# Substitutions in a minibinder against a Lachnoclostridium transcriptional regulator

The target is a Lachnoclostridium transcriptional regulator containing an XRE-family HTH domain.

Target sequence: MKSIGERIKALRKNAHLTQQALGVIVDLHGSNISRVEQNMVVPTGDVIAKMSEYFHVSCDYILRGASADGTPQTDIALTDHVKLQITSAADAEEDNNVKILEEFCPLLVQLNENNQEELLEILKIKLKHQQNV

Starting binder: DDDDDDDDDDDDGKLYIYIYIYYYENENGEIMLTATMFVRKGKRRRVIQFTLIAEKEYLGVAQSLFKFITLFTKLLFLLNQ

This is the structural model for those sequences.
């Protein structure tokens, strides 16, 4: 289970930021970023809002991972050694794409690499035709 | 064409997808590959996150699957907008 600190660390590393650089962005010292990432302190609402704006994620994602502990998330065993967890925070009617992912991911991973690429190209072609472009 | 994406108020129904990818190793030594997708169409906003979890020795397989699933998911949202 990921924590607030783990999510913040992941966002920072994905953006190729040092702790000091993130600190400048959100008006904290780098040592405080380190403490936040280690789950030693919880960032203030202002800091969370600045992270939300900079990383283009909701404050709810930062605080709760789109869902609190005990909130439903889908675990899908893709192989004996690889598992997929899916979490969404959307209006109820938007869950349909998540259900498609849950159904199809076990099948998708059984495709060899060439067939995976072919499927993606077929979807791109379908998208083009759907848009009349 | 960067300016047209934000200035188009003529309800073109455009779907905007922003994908942030990050990865880390958890305390059990497993690799966590995470994609957070922000999907916006008009007033509707959605956040979908998925995480591939794998032992370190399966990192190559996990990375390949992660890239495939991420792109498949993006195309799925574009097709079902």

All structures and binding outcomes here are predictions, with no measurements behind them.

## R46A, L52F, Y58F

Predicted affinity is far lower than for the starting binder, which remains the template, the best design so far. In the template, R46 touches target A90, L52 meets target L78, V82 and L84, and Y58 hydrogen-bonds to target H81. The variant cannot be placed reliably, so the cause is unclear.

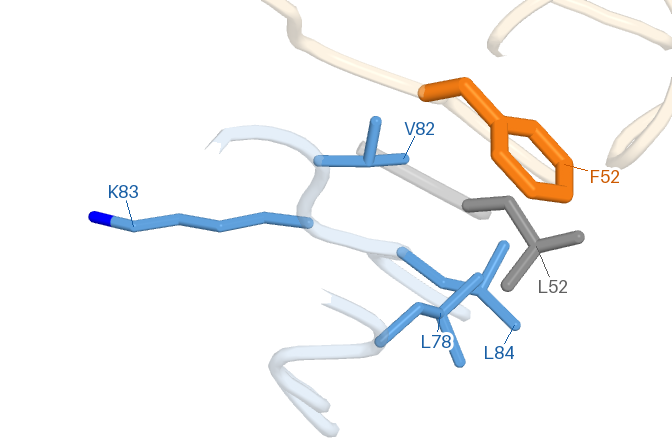
L52F (old side chain gray, new orange) beside target L78, V82 and L84 (blue). Here and below, any dashes link polar atoms that lie close in one sampled model; the text follows the consensus of the predictions, so the two can differ.

## Y24F, F50M, F72K, L75M

This variant comes out far behind in the prediction, with no dependable binding arrangement. The template's helix residue F72 sits among target L101, L108, L119 and L123. Burying a charged lysine among leucines is probably costly, although the other substitutions may contribute.

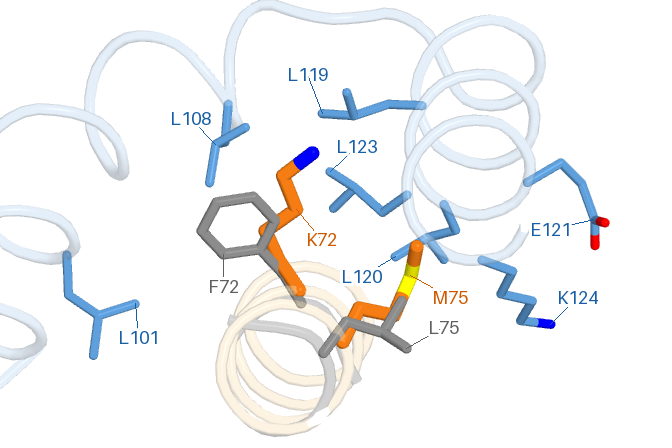
F72K and L75M, overlaid on the template's pose, near target L101, L108, L120 and L123.

## F38Y, V47I

Predicted affinity is essentially unchanged, and the template stays. Binder position 38 makes no steady contact before or after. Position 47 keeps its backbone hydrogen bond to target A89, which either side chain allows.

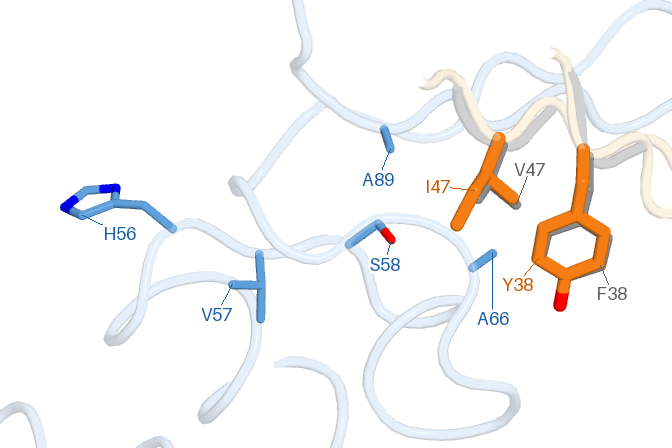
V47I and F38Y with target H56, V57 and A89.

## F38L, L52F

The predicted effect is neutral, so neither substitution is kept. Binder F52 retains target L78 and L84 but loses V82, while position 38 still lacks a steady partner. L52F alone therefore seems unlikely to explain the first variant's decline.

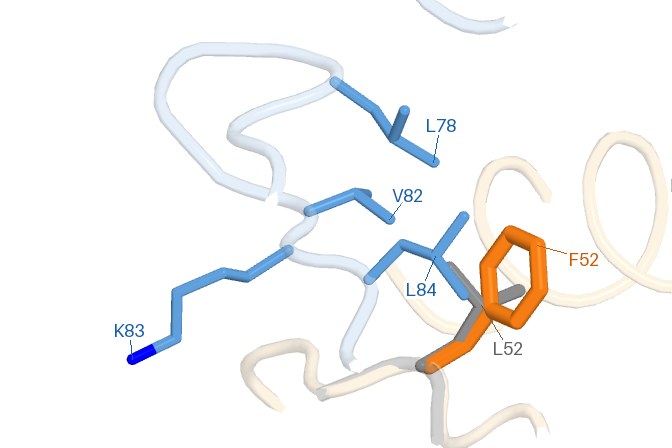
L52F beside target L78, V82, K83 and L84.

## R46Q, L65I

This pair is predicted to boost binding and enters the template. Binder Q46 keeps target A90 and adds D95, while I65 keeps target V109 and adds V82. The pose shifts, and binder R45 gains a backbone hydrogen bond to target D91. Longer strand pairing may help, but neither substitution is tested alone.

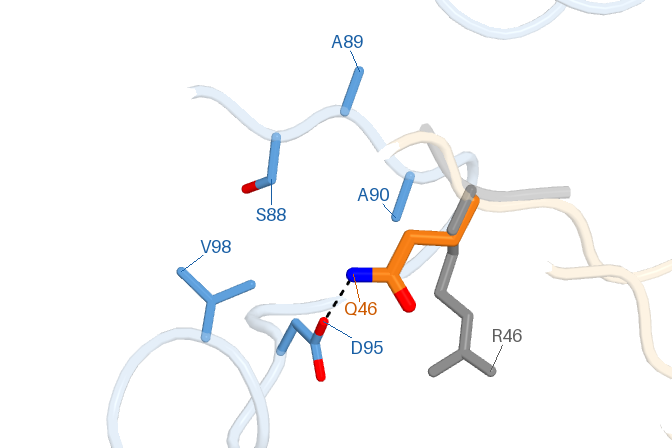
R46Q near target S88, A90 and D95, with the old binder overlaid on the new pose.

## F38I, Y58F, I65F, L79Q

The predicted effect is strongly negative. Binder F58 lacks the hydroxyl and loses the hydrogen bond to target H81. Binder Q79 gives up leucine's packing against target L123, K126 and L127. The bulkier F65 reaches target L78, T79 and L108, but these gains apparently cannot offset the losses.

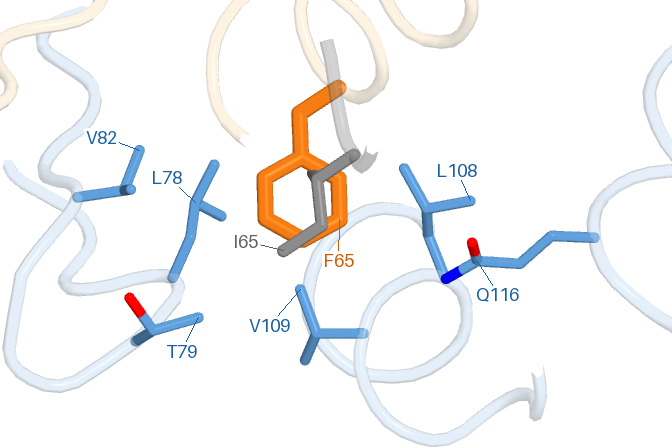
I65F among target L78, T79, L108 and V109.

## F68P, I69L, L71K

The variant draws level in the prediction and is not adopted. Binder P68 keeps target L108 but loses Q116 and L120, and position 71 also leaves target L120. Since proline usually disturbs helices, this tolerance is surprising. New contacts, including binder L69 with target L108, may compensate.

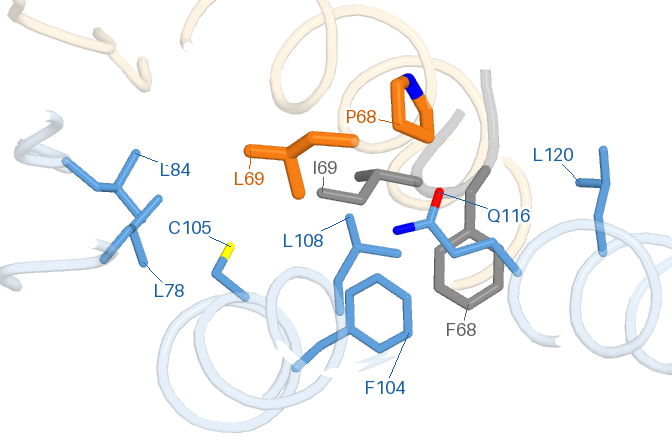
F68P and I69L near target C105, L108, Q116 and L120.

## Q49F, F72L, F77M

Predicted affinity is much lower. Binder positions 49 and 77 keep their partners, but the smaller L72 holds only target L108, losing L101 and L123. Nearby, binder L76 separates from target N97 and L101. An underfilled hydrophobic patch is a plausible cause.

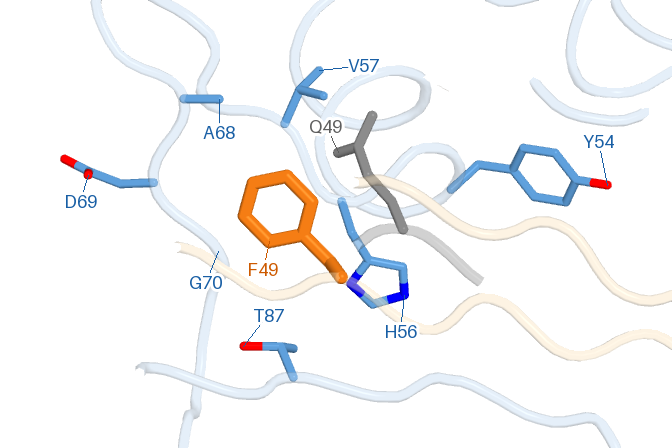
Q49F with target Y54, H56, V57 and T87.

## Q46R, I69L, F72Y, L79R

Together these are predicted to diminish binding sharply, and no trustworthy pose emerges. Binder F72 and L79 normally lie against target leucines, where a hydroxyl or a charge may be poorly accommodated. The individual effects cannot be separated.

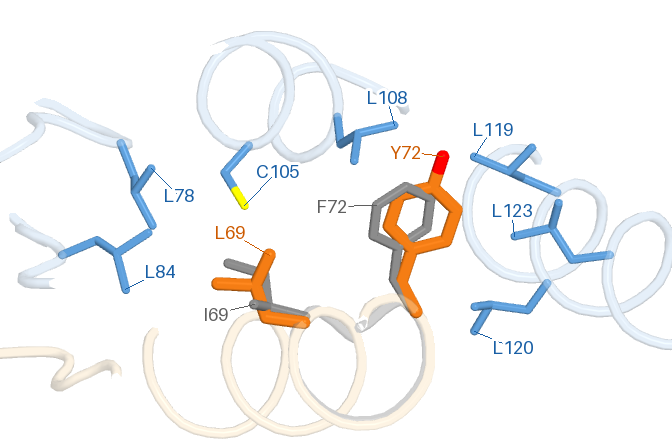
F72Y and I69L, overlaid on the template's pose, near target C105, L108 and L123.

## F50L, L52I, F68L

This variant comes out ahead in the prediction and becomes the template. On the binder's strand, packing narrows to target I86 for L50 and target L84 for I52. On its helix, L68 preserves contact with target L108, Q116 and L120. Binder F72 gains target F104, and binder Q46 hydrogen-bonds to target S88. Trimmer hydrophobic side chains may let the surfaces settle together.

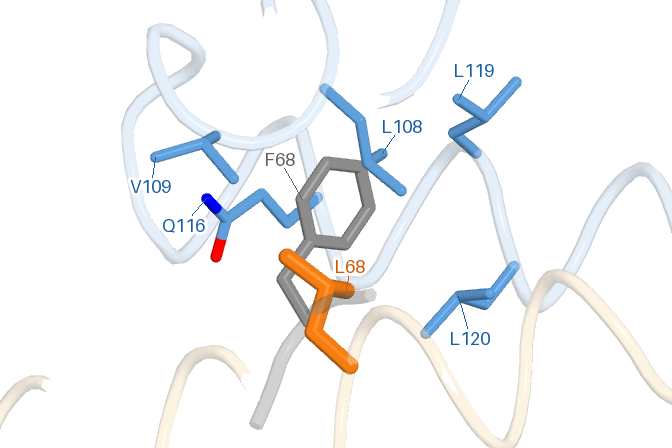
F68L beside target L108, Q116 and L120.

## I69E, F72W

The predicted effect is negative. Binder E69 loses isoleucine's contact with target C105. Binder W72 only grazes target L108, whereas phenylalanine also reaches L101, F104 and L123. Glutamate probably suits this nonpolar surface poorly, and tryptophan may be too large.

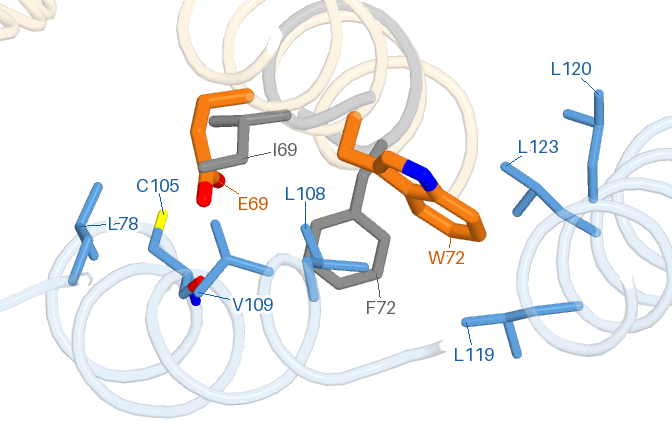
F72W and I69E near target C105, L108 and L123.

## M32V, V47I, V61E, L76V

Predicted affinity is higher, and all four substitutions carry forward. Where binder V61 only brushes target V82, the longer E61 rests against it and hydrogen-bonds to target T79. Binder V76 keeps target N97, I100 and L101, while binder F72 adds target C105 and L120 as the pose shifts. Binder I47 retains its backbone bond, and V32 has no steady contact. The new polar bond and fuller helix packing may both contribute.

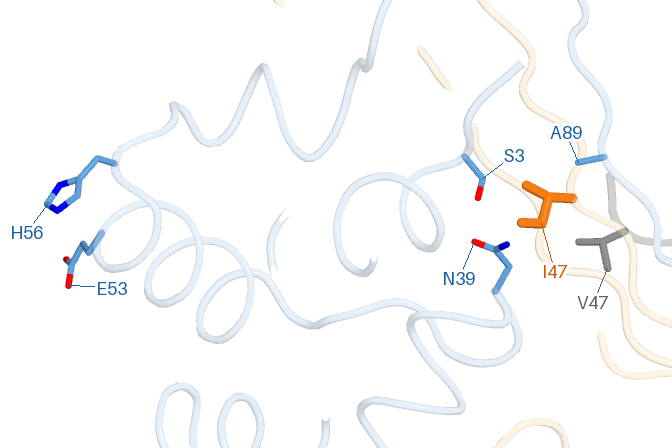
V47I with target E53, H56 and A89.

## Y24I, I65A, L68F, L75M

The variant falls behind in the prediction. Binder A65 scarcely reaches the target, whereas isoleucine spans target V82 and V109. Binder F68 also loses target V109. Thinner packing here may outweigh the contact that binder M75 adds with target L127.

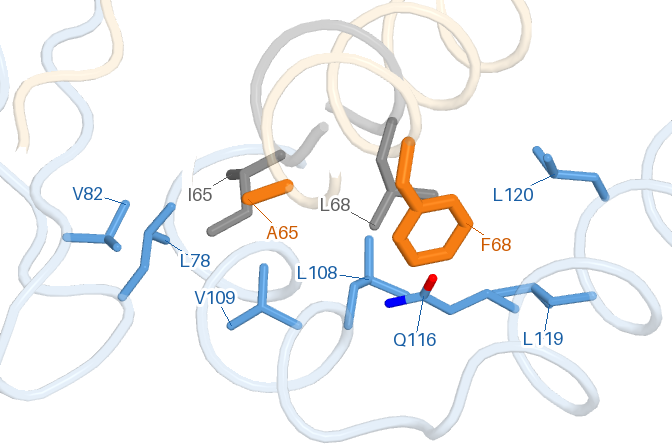
L68F and I65A near target V82, L108, V109 and L120.

## E55P, F77V

Predicted binding holds steady, leaving the template in place. Binder P55 sits closer against target H81, while the smaller V77 nearly loses target N97. These changes may cancel, or both may matter little.

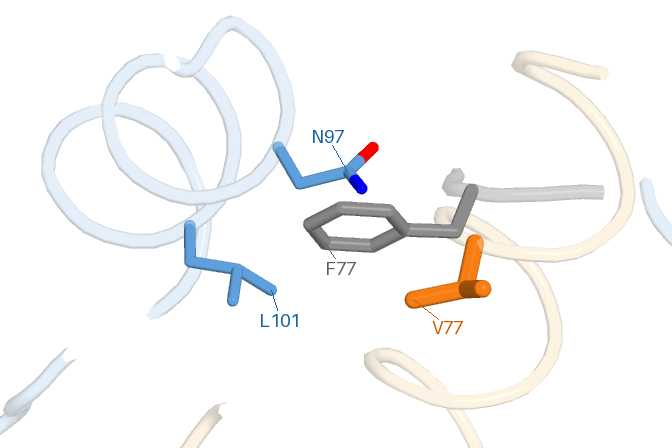
F77V beside target N97 and L101.

## Y58A, T73V, V76L, L79R

This set has a large negative predicted effect. Binder R79 hydrogen-bonds to target N97, abandoning L123, K126, L127 and Q130. Binder A58 has no ring to lay against target H81, and binder E61 loses its bond to target T79. Both ends of the helix appear less well anchored.

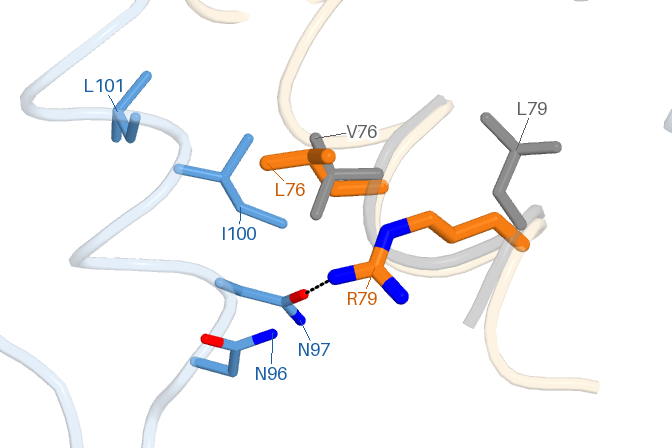
L79R and V76L near target N97, I100 and L101, with the old binder overlaid on the new pose.

## E61D, L79Y

Predicted affinity drops far below the template's. Binder D61 loses target T79 and V82, perhaps because aspartate is one carbon shorter. Binder Y79 keeps only target L127, suggesting that a polar aromatic ring fits leucine's site poorly.

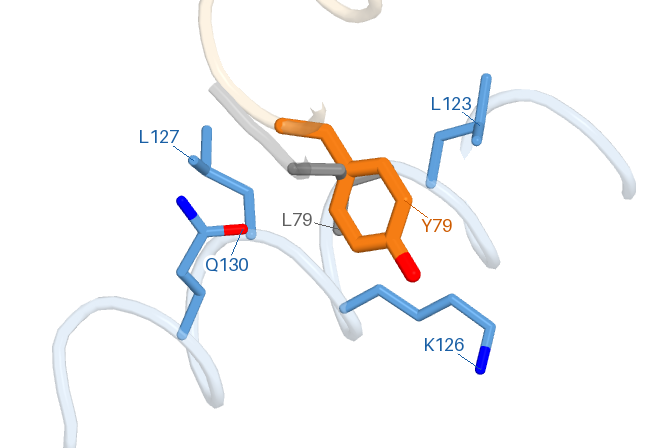
L79Y beside target L123, K126, L127 and Q130.

## T34V, F77V, L78K

The prediction barely moves, and the template is retained. Binder position 34 has no steady partner, and V77 again only skims target N97. Binder K78 still contacts target L127, probably through the hydrocarbon part of its side chain.

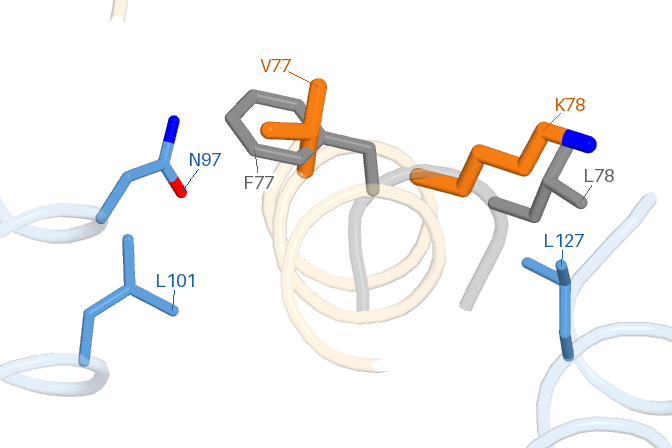
F77V and L78K near target N97, L101 and L127.

## The resulting design

The best design combines R46Q, L65I, F50L, L52I, F68L, M32V, V47I, V61E and L76V. Its predicted affinity is far higher than the starting binder's, and its interface is modelled with confidence.

Final binder: DDDDDDDDDDDDGKLYIYIYIYYYENENGEIVLTATMFVRKGKRRQIIQLTIIAEKEYLGEAQSIFKLITLFTKLVFLLNQ

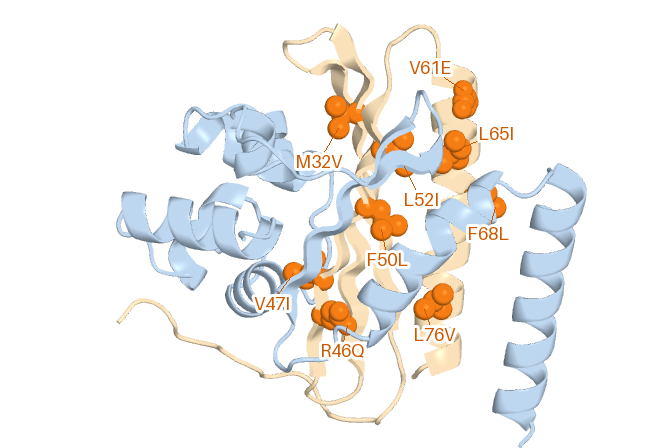
The final complex, with the target pale blue, the binder pale orange and the substituted side chains as orange spheres.

## What this target wants from a binder

The predictions favor a paired strand and a hydrophobic helix face. Because substitutions come in groups, preferences at single positions are inferences.

Binder positions 45, 47, 49, 51 and 53 form backbone hydrogen bonds along target residues 83 to 91. Between them, nonpolar side chains at 50 and 52 cover target I86 and L84, and glutamine at 46 bonds to target S88. Just beyond the strand, the favored residues are tyrosine at 58, against target H81, and glutamate at 61, reaching target T79.

On the binder's helix, medium aliphatic side chains at 65, 68 and 69 suit the surface around target V109, while L75 and V76 extend the packing. The most consistent preferences are phenylalanine at 72, amid the target's leucines, and leucine at 79, against target L123 and L127. Every variant replacing either has lower predicted affinity. Positions 71, 77 and 78 appear more forgiving.

The predictions argue against polarity or a change of size at binder positions 72 and 79, a charge at 69, replacing Y58, shortening E61, and either alanine or phenylalanine at 65.